# Designing a minibinder for a putative pre-16S rRNA nuclease

How can a small protein cover greasy side chains while accommodating the charged and polar groups beside them? That is the problem posed by this site on a putative pre-16S rRNA nuclease from Planctomycetota, where helices, strands and loops meet. All structures and outcomes here come from computation, with nothing measured in the laboratory.

Target (possibly one domain of the protein): MASKSQPDQPLPTRGRLLGLDYGTKRVGLALSNLDQTIATPHETYHRRDLVQDARYLARVVQEYTVVGLVVGLPVHMSGDEGEKAREARAFGNWAAQATGKPVVFTDERYTTAQANEHLAAAQVSPKKRQALRDMLAAQILLQSYLDSTRRNSEPGALA

Starting binder, 63 residues: KTKWLVILLLRKGGSKDYKRLITFTDDGLTKKEVIEAAEKMAEEYNKKKKVKVIVFILPEPID

The two are predicted to dock like this:
């Protein structure tokens, strides 16, 4: 199918969004609340194979009634996309197929520094920081998406 | 039995000062129930105090 039933359409503006921080070994997950105002780190999923990975993502989407996916793109600081960004796009498109949910991609430059700052402020032990870093990176990219979408959709301009 | 540690980090935009709030849920709640409770707390802080809130939910084994 050249396009799904809703090509280039933005994600639903209500319901939980699932933020995904792509990696070859691990995927960080974050969930939004129903009003899409707050993103929360959810889980670091340790990848197995594509069949098990798809089953896991489908289960999360069903359990939390996820309405859309937000996948981070690790673009270069210049804004150019390299091999990692292409891998993240392939992952996001695969995840959309595995879950049946629409996907958007968001710039995740600078999320690593924010994640480290937040982990230090939370006083999480060094051993736990690695496991939390991926899900916190997912939270940061999802929250950035929510903030940008909310500002662009402020009721005063045009609901 | 899993005790859930919930940490809220509160921060006004641009500030480097974080306020760290800690609570536990030890009534055998599922992770989804803990998430929903933590979201309500975070939403209240976000609306009332106009602060950025980051929630950490960690399983803390008893003993």
């Amino acid at each position: 199918m050249a396009s799904k039933s809703q090509p280039d359409q933005p994600l639903p503006t209500r319901g939980r969004l699932l933020g995904l921080d792509y990696g070859t070994k691990r995927v960080g997950l974050a969930l939004s609340n129903l009003d899409q105002t707050i993103a929360t780190p959810h889980e670091t999923y340790h990848r197995r194979d594509l069949v098990q990975d798809a089953r896991y993502l489908a289960r999360v989407v069903q359990e939390y009634t996820v309405v859309g996916l937000v996948v981070g793109l690790p673009v270069h600081m210049s804004g150019d996309e390299g091999e990692k960004a292409r891998e993240a796009r392939a992952f996001g498109n695969w995840a959309a197929q595995a879950t049946g949910k629409p996907v958007v991609f968001t710039d995740e430059r600078y999320t690593t520094a924010q994640a480290n700052e937040h982990l230090a402020a939370a006083q999480v032990s060094p051993k736990k920081r690695q496991a939390l870093r991926d899900m916190l990176a997912a939270q940061i990219l999802l929250q950035s998406y929510l903030d940008s979408t909310r500002r662009n959709s402020e009721p005063g301009a045009l609901a | 039995k899993t005790k859930w540690l919930v940490i809220l980090l509160l921060r006004k935009g641009g500030s480097k000062d974080y306020k760290r709030l800690i609570t536990f849920t030890d009534d055998g709640l599922t992770k989804k129930e803990v998430i929903e409770a933590a979201e309500k707390m975070a939403e209240e802080y976000n609306k009332k105090k106009k602060v950025k809130v980051i929630v950490f939910i960690l399983p803390e084994p008893i003993d």

Each mutant is built on and compared with the template, the best design so far. Its mutations carry forward only if it becomes the new template. Mutated positions always belong to the binder, and target residues are marked as such.

## Mutant 1

Q: Y18 packs against target E117 and A121. K31 and K32 hydrogen-bond to the backbone of target H42 and E63, respectively. Suppose Y18K, K31N and K32R were present. Would the binder be poorer?

A: Yes, it is predicted to be much poorer. No reliable pose emerges. Shortening K31 may put its backbone partner out of reach, though any of the three could be responsible.

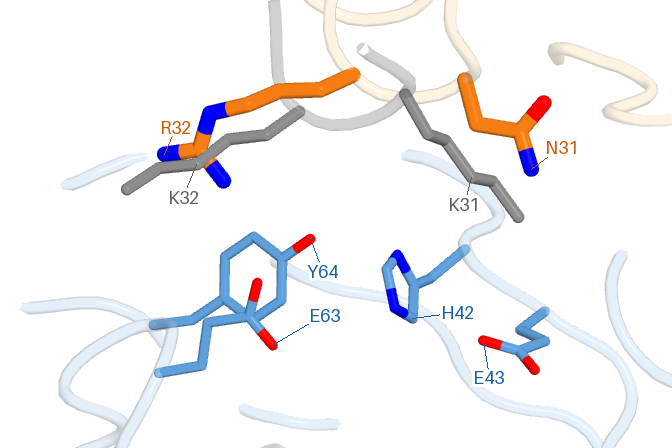
K32R and K31N, with old side chains gray and new ones orange, near target H42, E63 and Y64 in blue. In every panel, a dashed line is a polar contact in that particular model; the description keeps to bonds found in a majority of the models.

## Mutant 2

Q: E36 grazes target R16, E43 hydrogen-bonds to target N33 near the like-charged D35, and I54 rests on target H118. Do E36Q, E43Y and I54L leave affinity intact?

A: No, predicted affinity drops. Q36 and L54 keep their predecessors' contacts, but Y43 only brushes target I38. The lost hydrogen bond may outweigh any relief from charge repulsion.

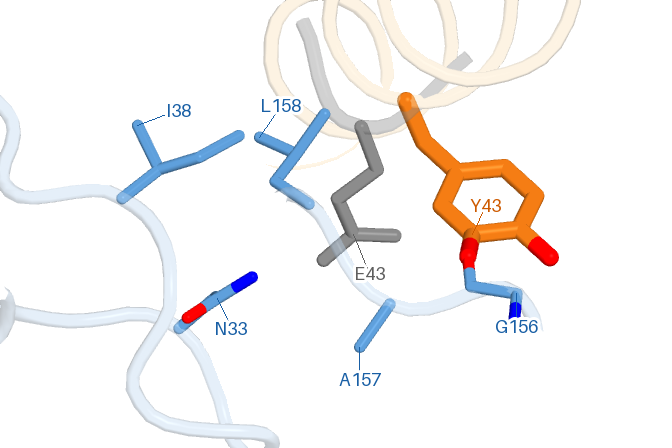
E43Y with target N33 and I38.

## Mutant 3

Q: Y18 lies on target E117 and A121, F56 covers target H118, A122 and L136, and E60 forms a salt bridge with target K128. True or false: Y18P, F56V and E60I would boost affinity.

A: False; predicted affinity falls sharply. P18 and I60 make no lasting contact, and V56 barely reaches target P41 and L136. A new salt bridge from binder K52 to target D147 apparently cannot compensate.

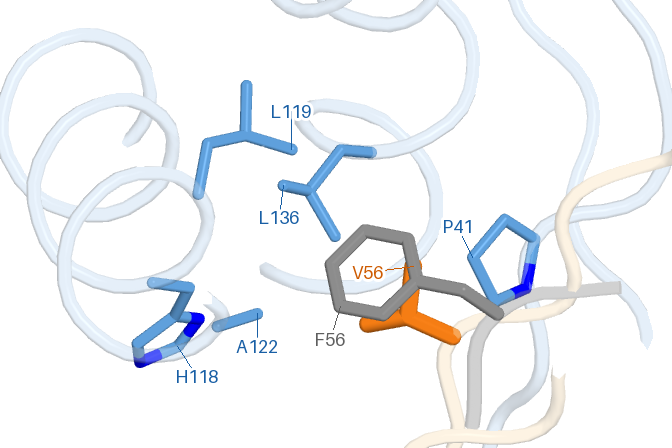
F56V with target P41, H118, A122 and L136.

## Mutant 4

Q: E36 grazes target R16, E39 forms a salt bridge with it, and E43 hydrogen-bonds to target N33. Is the E36R, E39R, E43N mutant going to bind worse?

A: Yes, far worse in the prediction, with no trustworthy pose. Replacing acids with arginines beside target R16 probably turns attraction into repulsion.

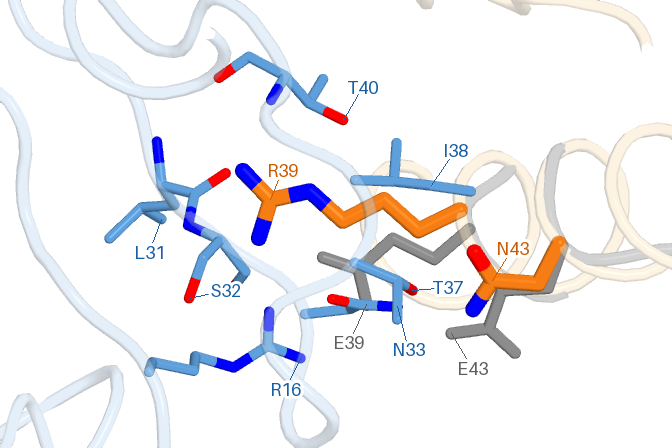
E39R and E43N laid onto the template's pose, near target R16 and N33.

## Mutant 5

Q: Y18 contacts target E117 and A121, N46 skims target I38, and V55 sits on target T40. Suppose Y18I, N46R and V55I were present. Would the binder be poorer?

A: No, it is predicted to be better, and becomes the template. I18 packs on target A121, I55 stays on target T40, and R46 lies against target T37 and I38. Binder F56 trades target H118 for P41 and L132, while binder E43 moves its hydrogen bond to target T37. Longer side chains at 46 and 55 may improve the fit, but no mutation can be credited alone.

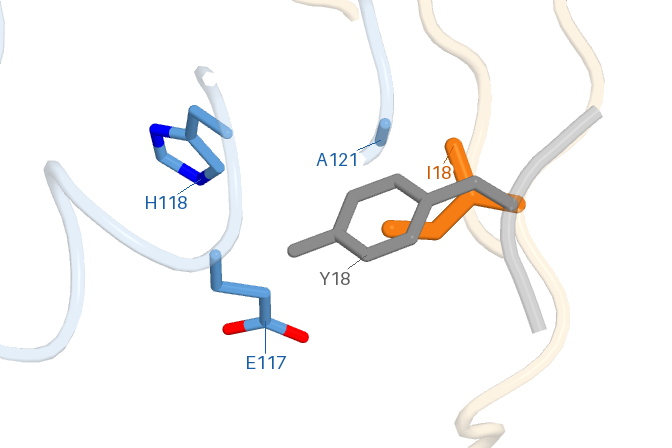
Y18I with target E117, H118 and A121.

## Mutant 6

Q: E39 pairs with target R16, I54 touches target H118, and F56 nestles among target P41, A122, L132 and L136. Do E39K, I54V and F56M leave affinity intact?

A: No, predicted affinity drops steeply, and the pose is uncertain. Lysine would face a like charge, and flexible methionine may substitute poorly for a flat ring.

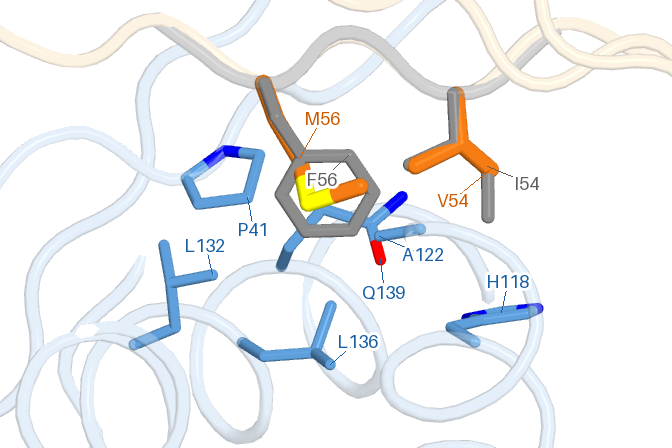
F56M and I54V laid onto the template's pose, near target P41, H118, L132 and L136.

## Mutant 7

Q: D26 has no stable target contact, E39 pairs with target R16, and F56 fills the nonpolar patch around target L136. True or false: D26V, E39D and F56V would boost affinity.

A: False; computed affinity goes far down, with no dependable pose. Aspartate keeps the charge but has less reach, and valine probably leaves much of the patch uncovered.

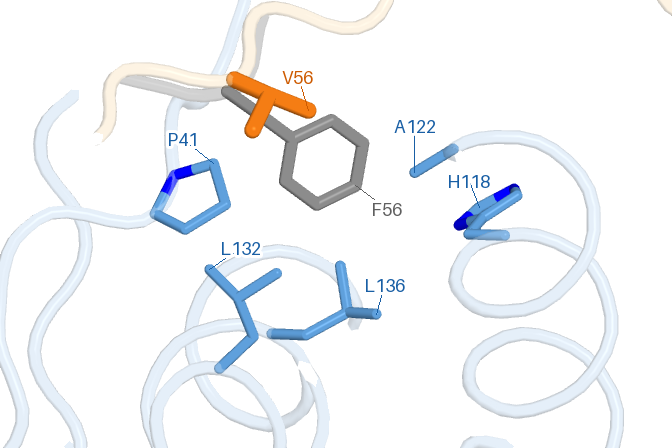
F56V laid onto the template's pose, near target P41, A122, L132 and L136.

## Mutant 8

Q: A42 just reaches target I38, while F56 and L58 both pack against target L132. Is the A42F, F56L, L58G mutant going to bind worse?

A: Yes, it is predicted to be much worse and finds no convincing pose. Shrinking 56 and 58 likely strips away nonpolar packing, and the bulky F42 may not fit.

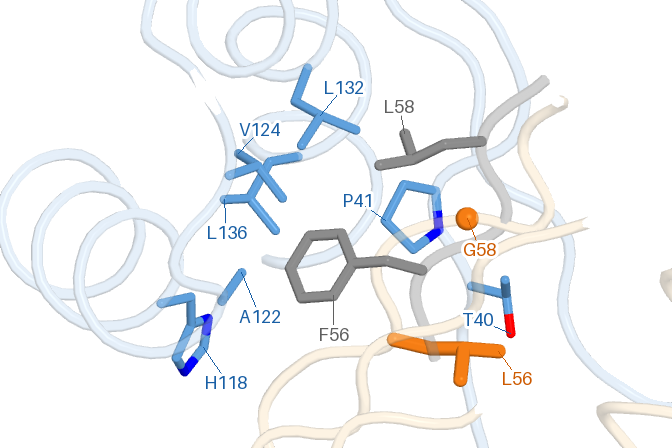
F56L and L58G laid onto the template's pose, near target P41, L132 and L136.

## Mutant 9

Q: I18 rests on target A121, E36 grazes target R16, and F56 occupies the nonpolar patch. Suppose I18P, E36D and F56V were present. Would the binder be poorer?

A: Yes, far poorer in the model. D36 gains a salt bridge with target R16, but P18 hardly meets target A121 and V56 loses steady contact. Binder I35 also leaves target Y64. The added charge pair seems unable to replace the lost packing.

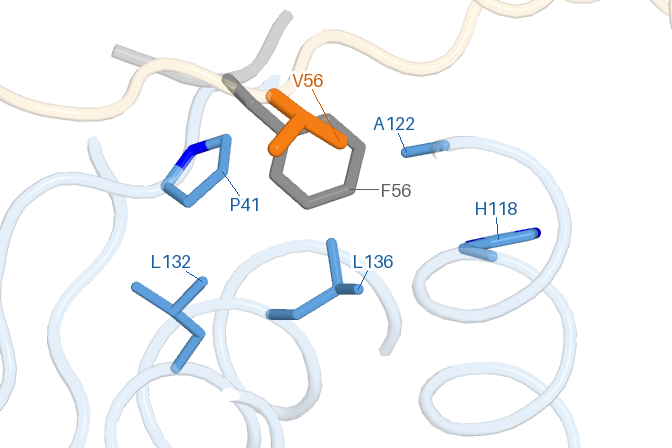
F56V with target P41, A122, L132 and L136.

## Mutant 10

Q: L5 brushes target K128, E36 grazes target R16, and E39 pairs with that arginine. Do L5F, E36K and E39M leave affinity intact?

A: No, predicted affinity drops heavily. The pose shifts, and F5 and K36 have no lasting contacts. M39 spreads over target L31, S32, N33 and T40, but cannot form the salt bridge, a plausible cause of the loss.

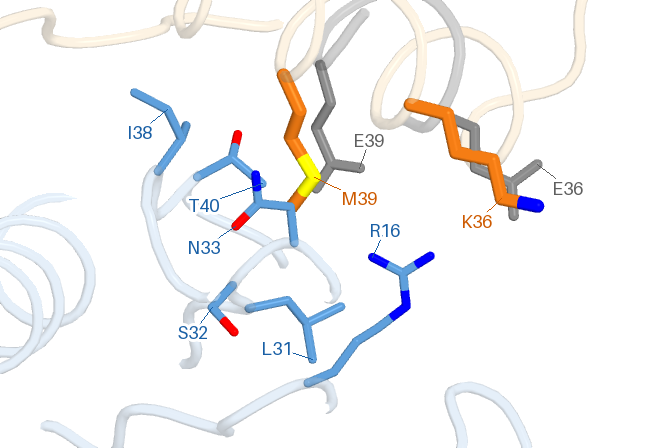
E39M and E36K with target R16, L31, N33 and T40.

## Mutant 11

Q: I35 packs on target Y64, E36 grazes target R16, and I57 makes no steady target contact. True or false: I35L, E36Y and I57V would boost affinity.

A: True, predicted affinity goes up, and this becomes the template. L35 now packs on target T40, Y36 lightly touches target R16 and L34, and V57 stays off the interface. Binder I18 adds contact with target E117. Leucine's different branching may seat the helix better, but these small changes offer no clear explanation.

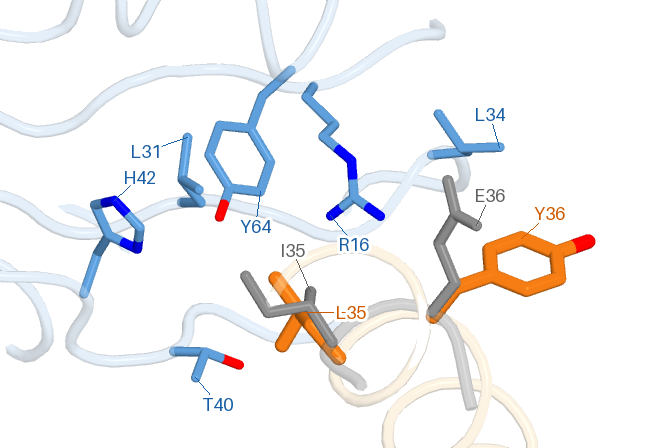
I35L and E36Y with target R16, L34, T40 and Y64.

## Mutant 12

Q: L35 sits on target T40, V51 is off the interface, and F56 covers the nonpolar patch. Is the L35F, V51P, F56V mutant going to bind worse?

A: Yes, far worse by prediction. F35 reaches target L31, T40, H42 and Y64, but V56 retains only target P41. The pose shifts, and the salt bridge between binder R11 and target E117 is lost. Gains on one side may come at the other's expense.

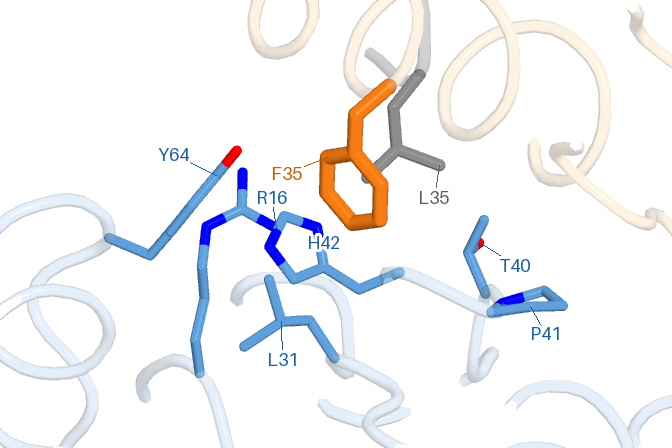
L35F with target L31, T40, H42 and Y64.

## Mutant 13

Q: L9 packs on target H118, A121 and A122, E43 hydrogen-bonds to target T37, and E60 pairs with target K128. Suppose L9Y, E43F and E60I were present. Would the binder be poorer?

A: Yes, it is expected to be much poorer, with no credible pose. Tyrosine may crowd the target helix, and neither F43 nor I60 can make the old polar interactions.

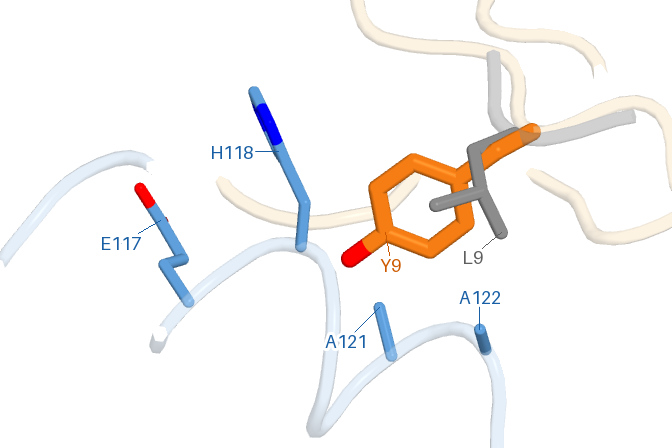
L9Y laid onto the template's pose, near target H118, A121 and A122.

## Mutant 14

Q: D27 and V51 have no steady target contacts, while E39 pairs with target R16. Do D27E, E39D and V51P leave affinity intact?

A: No, predicted affinity plunges, and no pose is reliable. Only E39D alters a direct contact, suggesting that length matters alongside charge, though proline could also distort the binder's loop.

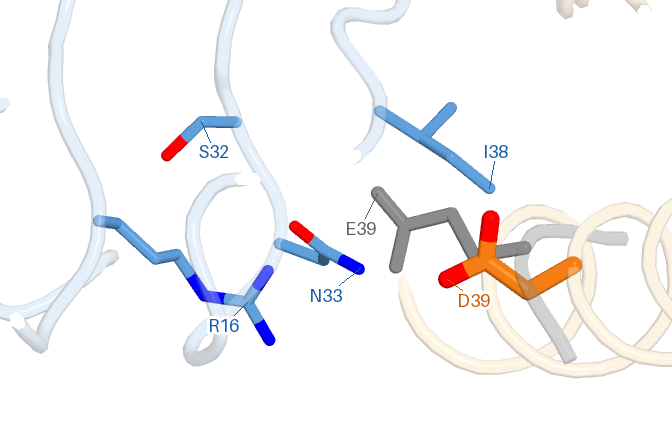
E39D with target R16, S32 and N33.

## Mutant 15

Q: V6 is off the interface, L35 rests on target T40, and L58 packs on target L132. True or false: V6I, L35F and L58I would boost affinity.

A: False; predicted affinity goes down greatly. Yet F35 spreads across target L31, T40, H42 and Y64, and I58 touches target K128 as well as L132. Binder E43 switches its hydrogen bond from target T37 to N33. The contacts do not explain so large a loss.

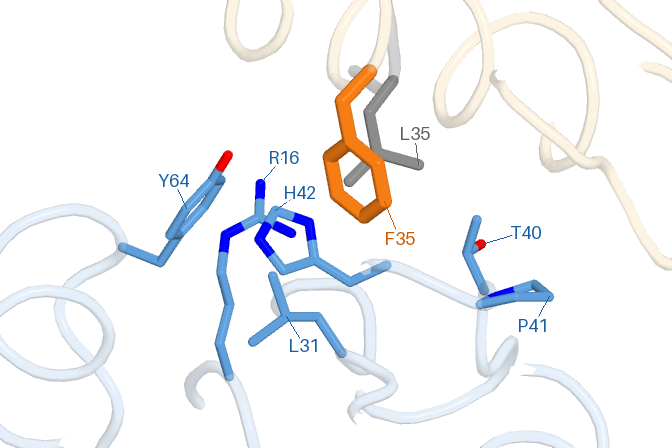
L35F with target L31, T40, H42 and Y64.

## Mutant 16

Q: L21 makes no stable target contact, L35 sits on target T40, and E60 pairs with target K128. Is the L21H, L35F, E60I mutant going to bind worse?

A: Yes, the prediction is worse. F35 again packs broadly, but I60 loses the salt bridge, binder I55 leaves target T40, and binder I18 leaves target E117. The ring may disturb how the rest of the binder sits.

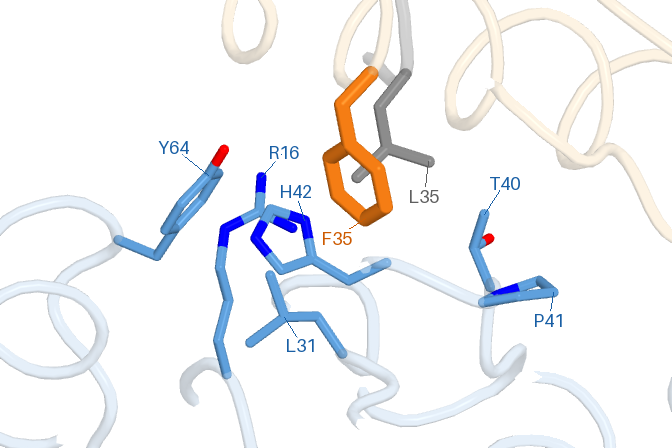
L35F with target L31, T40, H42 and Y64.

## Mutant 17

Q: R11 forms a salt bridge with target E117, R20 hydrogen-bonds to target Q123, and Y36 brushes target R16 and L34. Suppose R11Y, R20L and Y36F were present. Would the binder be poorer?

A: Yes, much poorer in the prediction, with no well-defined pose. Removing both arginines probably costs the polar links along this edge of the site.

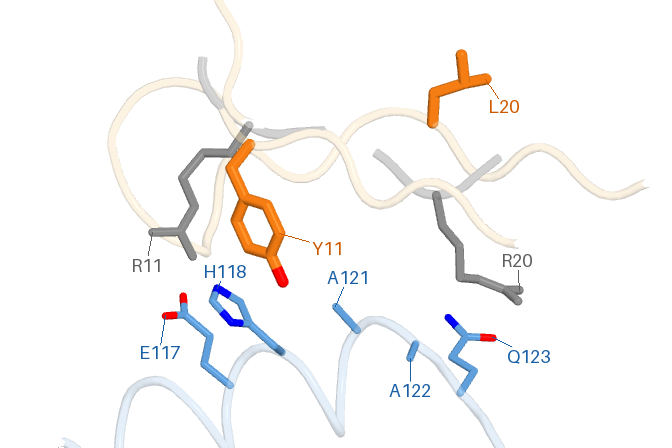
R20L and R11Y laid onto the template's pose, near target E117, A122 and Q123.

## Mutant 18

Q: I22 and D27 lack steady target contacts, while F56 packs on target P41, A122, L132 and L136. Do I22V, D27E and F56V leave affinity intact?

A: No, predicted affinity drops sharply. The pose shifts, and V56 only skims target P41 and L136. Because the other mutations are conservative and off the interface, losing the ring is the likeliest cause.

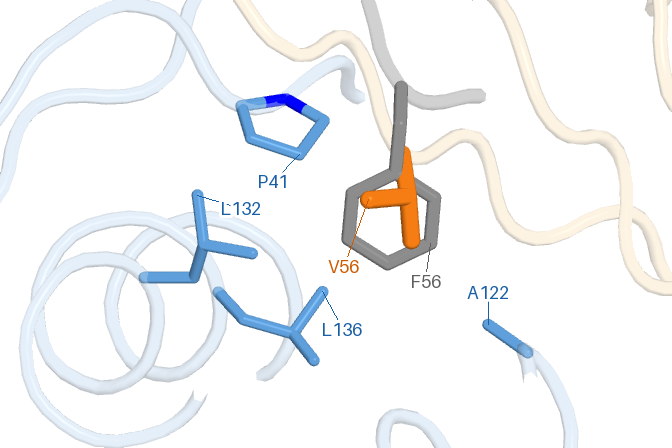
F56V with target P41, A122, L132 and L136.

## Mutant 19

Q: R20 and E43 hydrogen-bond to target Q123 and T37, respectively, and I55 packs on target T40. True or false: R20Y, E43M and I55R would boost affinity.

A: False; predicted affinity goes far down, and the pose is unresolved. The hydrogen bonds are probably lost, and arginine may bury a charge where a compact nonpolar side chain fitted.

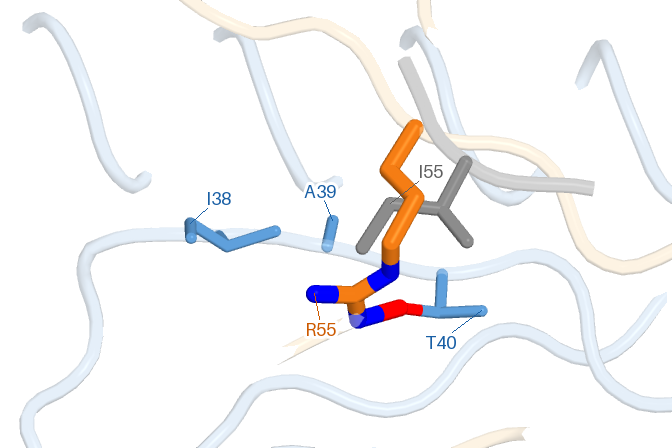
I55R laid onto the template's pose, near target I38, A39 and T40.

## The resulting design

Mutant 11 is the best overall, carrying Y18I, N46R and V55I along with I35L, E36Y and I57V. It is predicted to bind far better than the starting design, with a confidently modelled interface.

Final binder: KTKWLVILLLRKGGSKDIKRLITFTDDGLTKKEVLYAAEKMAEEYRKKKKVKVIIFVLPEPID

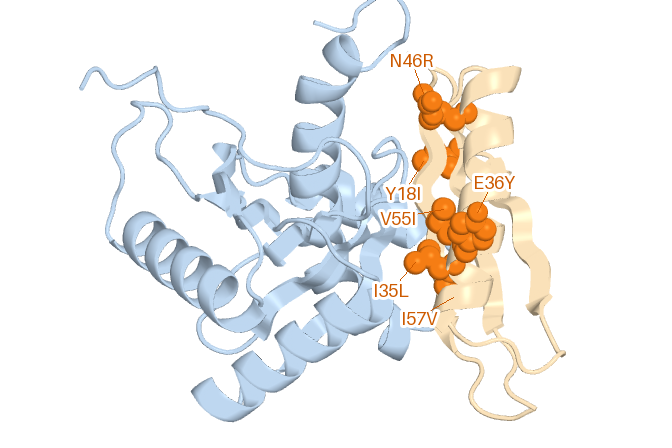
The whole final complex, with the target pale blue, the binder pale orange and side chains that differ from the start as orange spheres.

## What this target wants

Every mutant combines several mutations, so these preferences are inferences. The predictions favor a nonpolar center, with binder F56 against target P41, A122, L132 and L136, and binder L58 beside it. Medium-sized aliphatic side chains suit the surrounding positions: L9, I18 and I54 on the target's E117–A122 helix, and L35 and I55 on target T40.

Around that center, they favor long polar side chains. Binder E39 pairs with target R16, E60 with target K128, and R11 with target E117. Binder R20 and E43 hydrogen-bond to target Q123 and T37, binder K31 and K32 reach the target backbone, and binder R46 lies along target T37 and I38.

The predictions argue against shrinking F56, against shortening, neutralizing or reversing E39, and against replacing the polar residues at 20, 43 and 60 with hydrophobic ones. They also disfavor mutants with proline at 18 or phenylalanine at 35, where touching more of the target never comes with better predicted binding.